# Reading an interface edit by edit: a minibinder on a response regulator

The target is a response regulator from Spirosoma, one of a family of bacterial signaling proteins. The binder is a minibinder of 79 residues.

Target sequence: MKLTGHSISSRTASKPVRIFLVEDNEDQGTLIQKIVQQSLPNVQVIWARSPKEALVQLDAWTYQEWEIPKLILMDLYMPDRIDGLALLEYIKNMPFPLGQVPVVTFSSSDNSADILKTYELGASSYLKKPVDYDQWLLYFQTLGSYWLETVTLPANRYRL

Starting binder sequence: MSERKREVLEQLRRQLAEIRASGRPAMVRVYARDPETGKEYPIKRMMIPPDASDEELRAMAEYLVGKEEGAELELRIER

Any residue numbered above 79 below belongs to the target, since the binder ends there. The site poses a mixed chemical problem. Its helices offer a greasy, aromatic surface: Ile115, Leu116, Tyr119, Tyr139, Leu143, Tyr146 and Trp147. Beside it, the stretch from Gly122 to Ser125 offers polar groups that want hydrogen bonds. A binder has to satisfy both at once, with strands and a helix that share one pose.

Structures and outcomes alike are computed: a model's score of the predicted interface settles each answer, and no assay has tested any of them. Each design is compared with the reference, the best design so far, which at first is the starting binder.

## M46I + E78F

Can you tell me, please, whether binding to the target gets worse or better with the M46I + E78F variant?

Prediction: Worse, most likely.

In the reference, Met46 on strand 2 packs against the target's Tyr119. Glu78 on strand 3 packs on Tyr146 and bonds to it through its own backbone. Neither new side chain is placed with confidence, so the contacts don't explain the result or separate the two edits. The reference stays as it is.

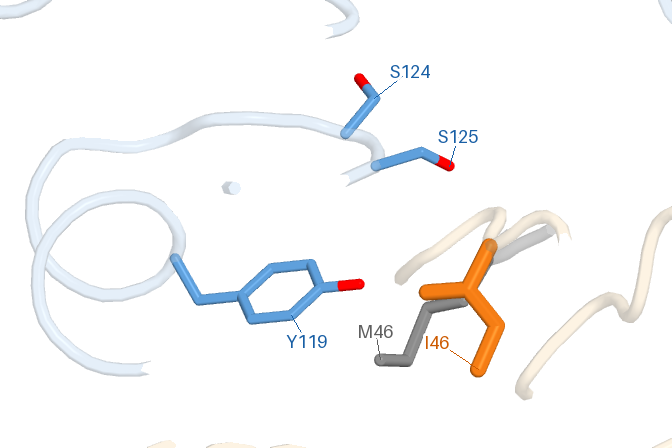
Close-up of M46I, with the old side chain gray, the new one orange and the target's Tyr119, Ser124 and Ser125 blue. These views use one predicted model apiece and draw its polar contacts as dashes; the text goes by what most predictions agree on, which may be fewer bonds.

## M46Y

Tell me if M46Y compromises binding.

Prediction: It doesn't; it is expected to strengthen it.

Tyr46 keeps the packing on the target's Tyr119 and adds Ser124. The pose shifts: Lys44 now hydrogen-bonds to Ser124 and to the backbone of Gly122, though it also sits near the like-charged Lys92, and Pro25 gives up Leu138 and Tyr139. A likely reason is that a broad aromatic ring covers more of this surface than methionine does. M46Y is carried forward into the new reference.

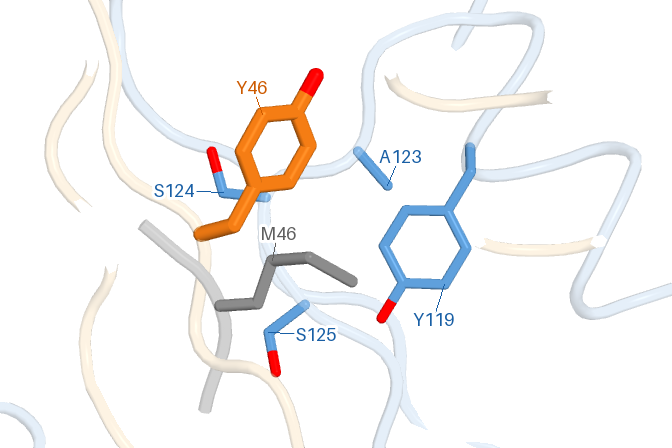
Close-up of M46Y beside the target's Tyr119, Ala123, Ser124 and Ser125.

## M47E + A59L

Is binding lost with M47E + A59L?

Prediction: Yes, binding is expected to decline sharply.

Met47, on strand 2, packs on the target's Thr142 and pairs backbone to backbone with Ser124. Ala59, on helix 2, packs on Tyr119 and Glu120. The model is unsure where either replacement goes. Glutamate's negative charge probably suits the greasy surroundings of position 47 poorly, but the leucine may matter too. The reference is unchanged.

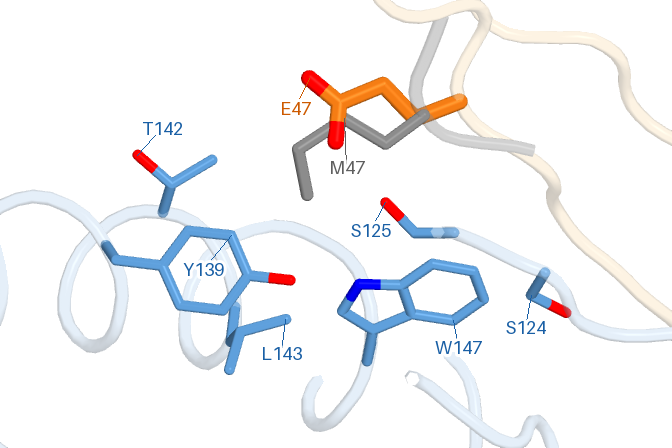
Close-up of M47E, the variant laid onto the earlier design's pose, with the target's Ser124, Ser125, Tyr139, Thr142, Leu143 and Trp147.

## I43G + Y63F

Assess whether I43G + Y63F damages binding to the target.

Prediction: It does; binding is expected to suffer badly.

Ile43 on strand 2 has no steady contact, and Gly43 only grazes the target's Leu160. On helix 2, Tyr63 packs on Leu121 and Gly122, while Phe63 packs on Tyr119 and Glu120. As the pose shifts, Lys44 and the backbone of Arg45 both lose hydrogen bonds to Ser124. Pro25 and Met47 gain greasy contacts, which probably don't repay those losses. The two edits can't be told apart, and the reference stands.

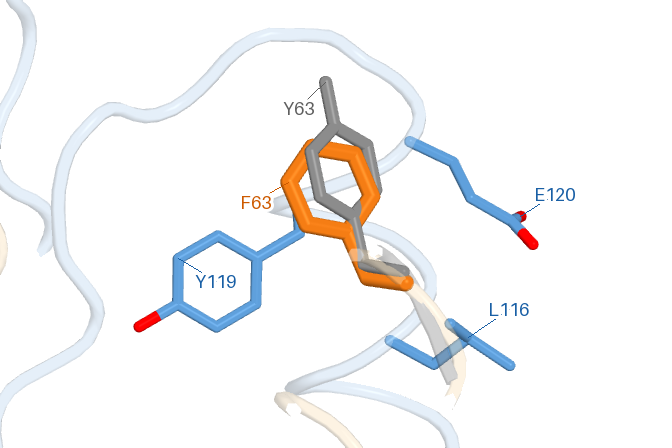
Close-up of Y63F, the old binder laid onto the new pose, with the target's Leu116, Tyr119 and Glu120.

## M27I

Can you tell me, please, whether binding to the target gets worse or better with the M27I variant?

Prediction: Much worse, most likely.

Met27 on strand 1 packs on the target's Tyr146 and Trp147. Ile27 keeps both and adds Thr142, so the local contacts look sound. The trouble shows elsewhere: the pose shifts, and Lys44 and the backbone of Arg45 lose their bonds to Ser124. Isoleucine is branched and less flexible than methionine, which may be why the fit changes. The reference keeps Met27.

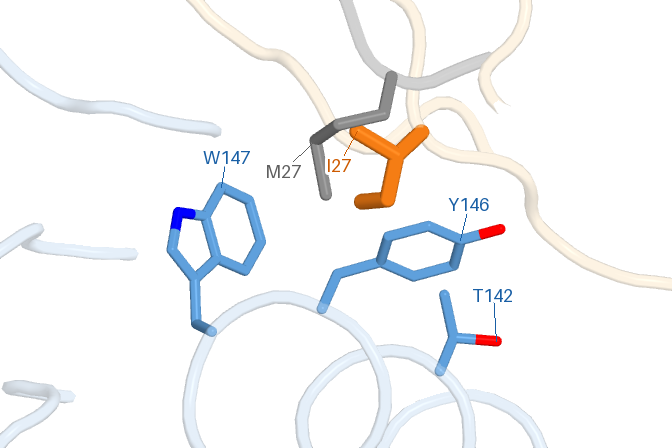
Close-up of M27I beside the target's Thr142, Tyr146 and Trp147.

## R79M

Tell me if R79M compromises binding.

Prediction: Yes, binding is expected to be badly compromised.

Arg79 is the binder's last residue, in a loop, and has no steady contact with the target. Met79 isn't placed confidently either. The edit removes a positive charge, but nothing in the contacts says why that should cost so much. The reference keeps Arg79.

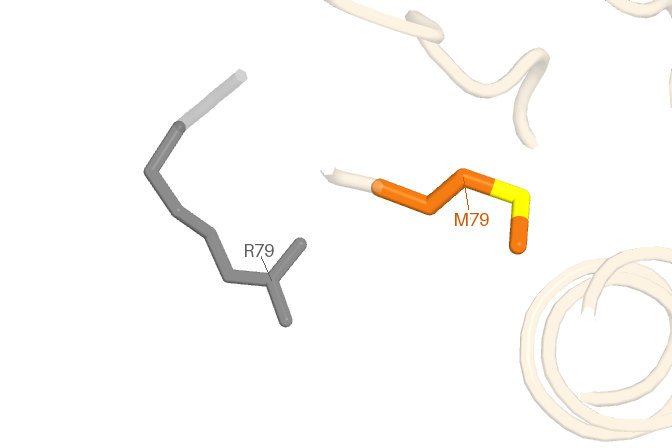
Close-up of R79M, the variant laid onto the earlier design's pose, with no target residue close enough to be drawn.

## E36A + E55R

Is binding lost with E36A + E55R?

Prediction: Yes, a steep decline is expected.

Residue 36 lies in a loop away from the target before and after. On helix 2, Glu55 packs on the target's Leu116, whereas Arg55 forms a salt bridge with Asp110. Opposite charges should attract, so this contact doesn't explain the result. A new salt bridge is no guarantee of a better interface. Neither edit is kept.

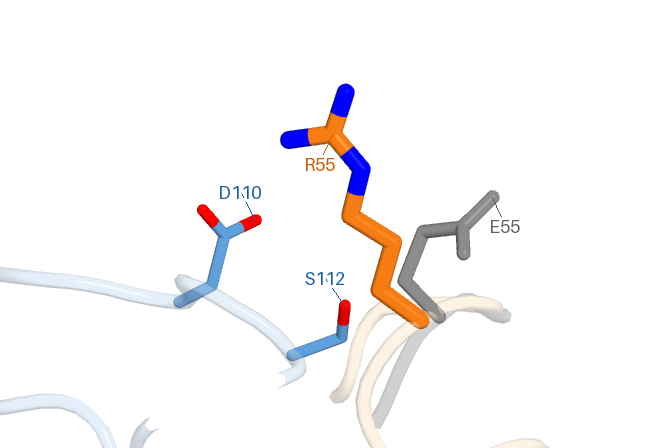
Close-up of E55R, the old binder laid onto the new pose, with the target's Asp110 and Ser112.

## Q15H + K44Q

Assess whether Q15H + K44Q damages binding to the target.

Prediction: It doesn't; binding is expected to improve.

Residue 15, on helix 1, makes no steady contact in either form. On strand 2, Lys44 bonds to Ser124 and the backbone of Gly122 but sits close to the target's Lys92. Gln44 keeps the Gly122 bond and gives up the one to Ser124. Removing the repulsion between two positive charges probably helps, although the edits aren't tested apart. Both join the reference.

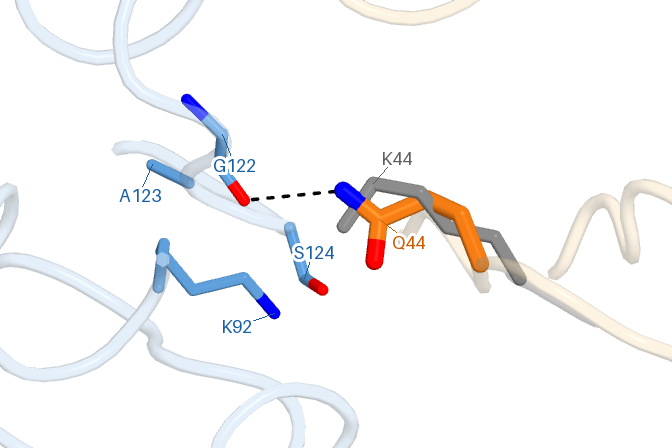
Close-up of K44Q beside the target's Lys92, Gly122, Ala123 and Ser124.

## A59E

Can you tell me, please, whether binding to the target gets worse or better with the A59E variant?

Prediction: Much worse, most likely.

Ala59 sits on helix 2, against the target's Leu116 and Tyr119. The model can't settle Glu59 in a reliable position. A longer, charged side chain is probably a poor match for a spot where a small, greasy one rests on the target. Ala59 stays in the reference.

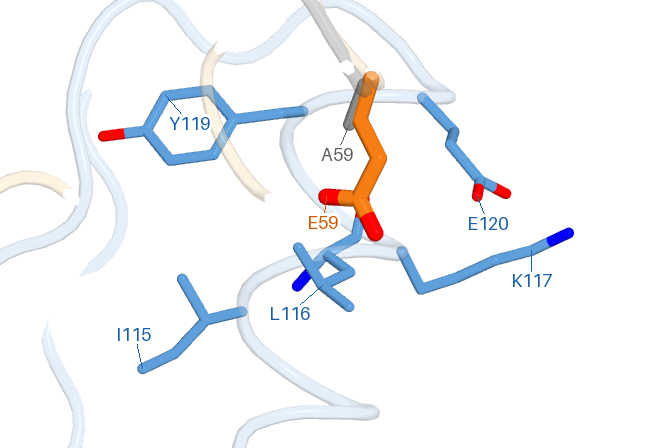
Close-up of A59E, the variant laid onto the earlier design's pose, with the target's Ile115, Leu116, Lys117, Tyr119 and Glu120.

## M60L

Tell me if M60L compromises binding.

Prediction: Yes, binding is expected to be severely compromised.

Met60 on helix 2 packs on the target's Tyr119, and so does Leu60. Yet the pose shifts, and three hydrogen bonds go: Gln44 to the backbone of Gly122, and those from the backbones of Arg45 and Met47 to Ser124. Both side chains are greasy, so the difference probably lies in shape. The reference keeps Met60.

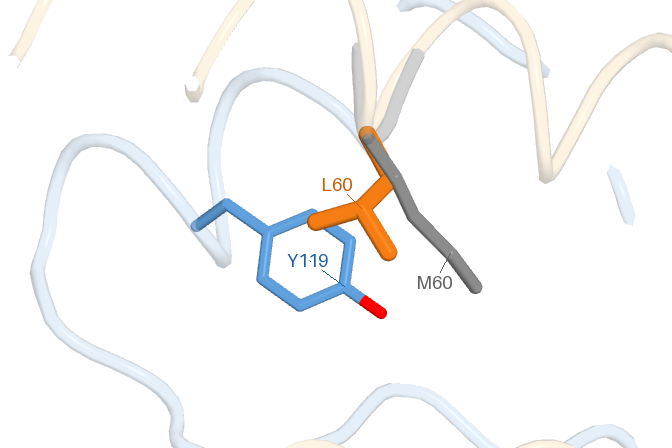
Close-up of M60L, the old binder laid onto the new pose, with the target's Tyr119.

## M27I + P49G

Is binding lost with M27I + P49G?

Prediction: Yes, binding is expected to fall a long way.

Ile27 again holds the target's Tyr146 and Trp147 and adds Thr142. In the loop after strand 2, Gly49 grazes Tyr139 just as Pro49 does. The pose shifts once more, and Arg45 loses its backbone bond to Ser124 and its packing on Trp147. M27I alone had a similar outcome, so it may be the cause here, but the share of P49G is unknown. Neither edit is kept.

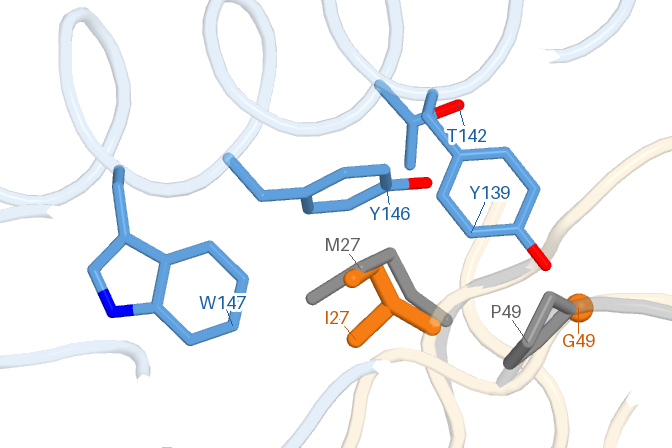
Close-up of M27I and P49G, the old binder laid onto the new pose, with the target's Tyr139, Thr142, Tyr146 and Trp147.

## E78F + R79M

Assess whether E78F + R79M damages binding to the target.

Prediction: It doesn't; binding is expected to improve.

Glu78 packs on the target's Tyr146 and bonds to it through its backbone, while Arg79 only grazes it. After the edits Phe78 does the grazing, and the backbone of Met79 makes the bond. Trading two charged side chains for greasy ones probably suits this aromatic neighbor. R79M alone fared far worse against an earlier reference, so the credit belongs to the pair. Both edits enter the reference.

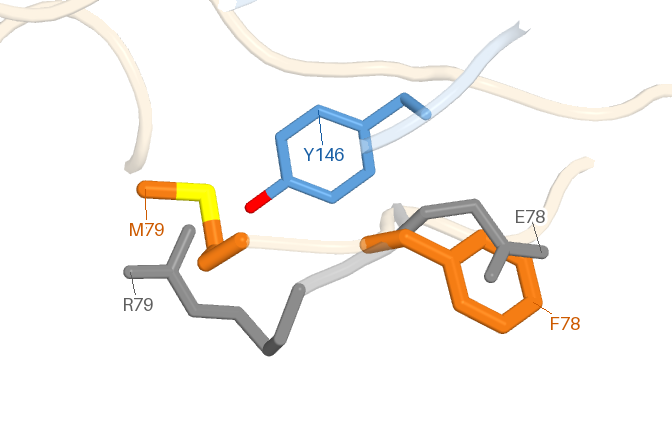
Close-up of E78F and R79M beside the target's Tyr146.

## Y46A + E56K

Can you tell me, please, whether binding to the target gets worse or better with the Y46A + E56K variant?

Prediction: Much worse, most likely.

Tyr46 packs on the target's Tyr119 and Ser124. Glu56, on helix 2, lies along Ile115, Leu116 and Tyr119. Neither replacement has a dependable position. Alanine is too small to cover what the tyrosine ring covers, a probable part of the loss, but the lysine's effect can't be separated. The reference is untouched.

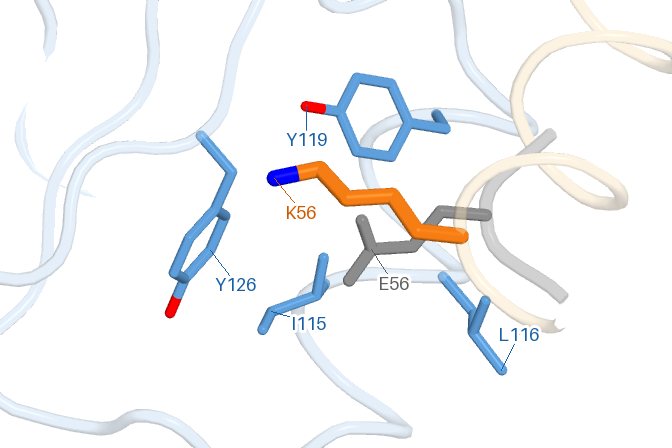
Close-up of E56K, the variant laid onto the earlier design's pose, with the target's Ile115, Leu116, Tyr119 and Tyr126.

## M47E + E56Q

Tell me if M47E + E56Q compromises binding.

Prediction: Yes, binding is expected to be heavily compromised.

Met47 is now central: it packs on the target's Ser125, Tyr139, Thr142, Leu143 and Trp147, and its backbone bonds to Ser124 and Ser125. Glu56 packs as before. The model places neither new side chain firmly. A charge amid so many greasy groups is the likelier problem, though E56Q isn't cleared. The reference remains.

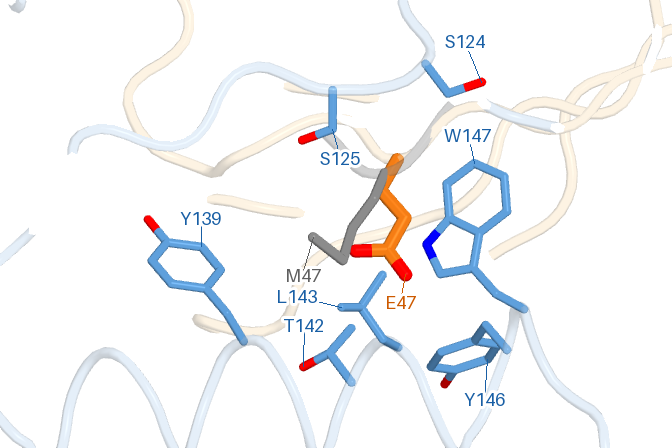
Close-up of M47E, the variant laid onto the earlier design's pose, with the target's Ser124, Ser125, Tyr139, Thr142, Leu143, Tyr146 and Trp147.

## M27R

Is binding lost with M27R?

Prediction: Yes, binding is expected to decline.

Arg27 still packs on the target's Tyr146 but loses Trp147. The pose shifts, and Met47 lets go of Tyr139. The backbones of Val28 and Tyr46 gain bonds to Tyr146, evidently without making up the difference. A charged side chain is probably less at home here than methionine. Met27 stays.

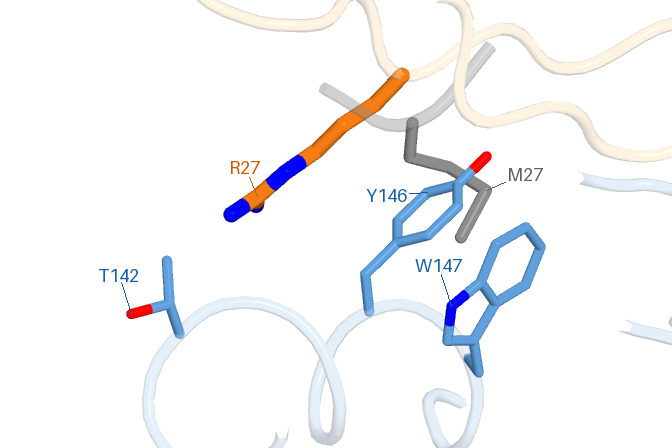
Close-up of M27R beside the target's Thr142, Tyr146 and Trp147.

## A59Y + Y63K

Assess whether A59Y + Y63K damages binding to the target.

Prediction: It does; binding is expected to suffer greatly.

Ala59 packs on the target's Leu116 and Tyr119, and Tyr63 on Glu120, Leu121 and Gly122. Both replacements are left without a confident position. Tyrosine is probably too bulky for alanine's place, but the pair can't be divided. The reference holds.

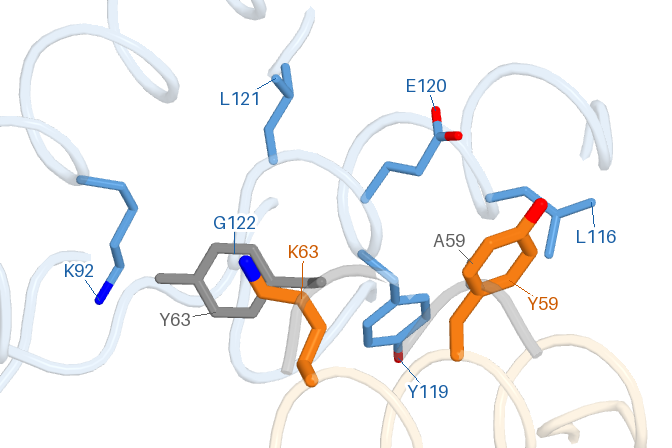
Close-up of Y63K and A59Y, with the target's Lys92, Leu116, Tyr119, Glu120, Leu121 and Gly122.

## The final design

The best design carries M46Y, Q15H, K44Q, E78F and R79M, and is predicted to bind far better than the starting binder.

Final binder sequence: MSERKREVLEQLRRHLAEIRASGRPAMVRVYARDPETGKEYPIQRYMIPPDASDEELRAMAEYLVGKEEGAELELRIFM

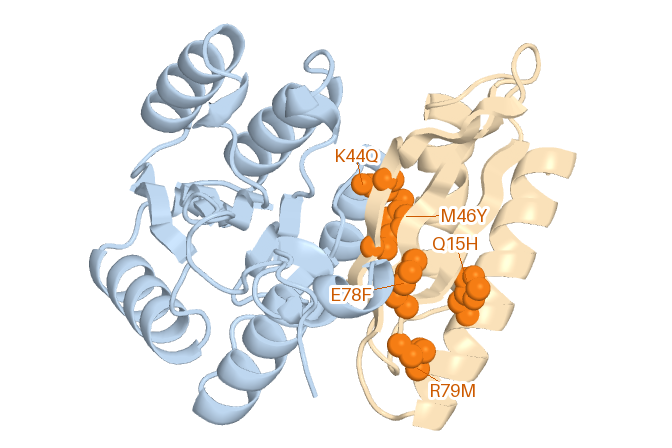
The whole final complex, target pale blue and binder pale orange, with the side chains that differ from the start as orange spheres.

## What this target wants from a binder

The predictions favor flexible, greasy side chains at the core. Met27 serves Tyr146 and Trp147 better than isoleucine or arginine, and Met60 suits Tyr119 better than leucine. Met47 should stay uncharged, although glutamate there was only tried alongside other edits.

Facing Tyr119 and Ser124, position 46 favors tyrosine over methionine. Position 59 favors a small alanine: glutamate fails alone, and leucine and tyrosine fail in pairs. Tyr63, Glu55 and Glu56 are best left alone, though their replacements were never tested singly.

Near Lys92, position 44 favors a neutral side chain that still reaches the backbone of Gly122, with the caution that Q15H came with it. At the end of the chain, Phe78 and Met79 are favored together, not Met79 alone.

Above all, the predictions favor keeping the hydrogen bonds to Gly122 and Ser124. Several edits that preserve their own packing still do badly as those bonds disappear, so judge an edit by the whole pose, not only by its own contacts.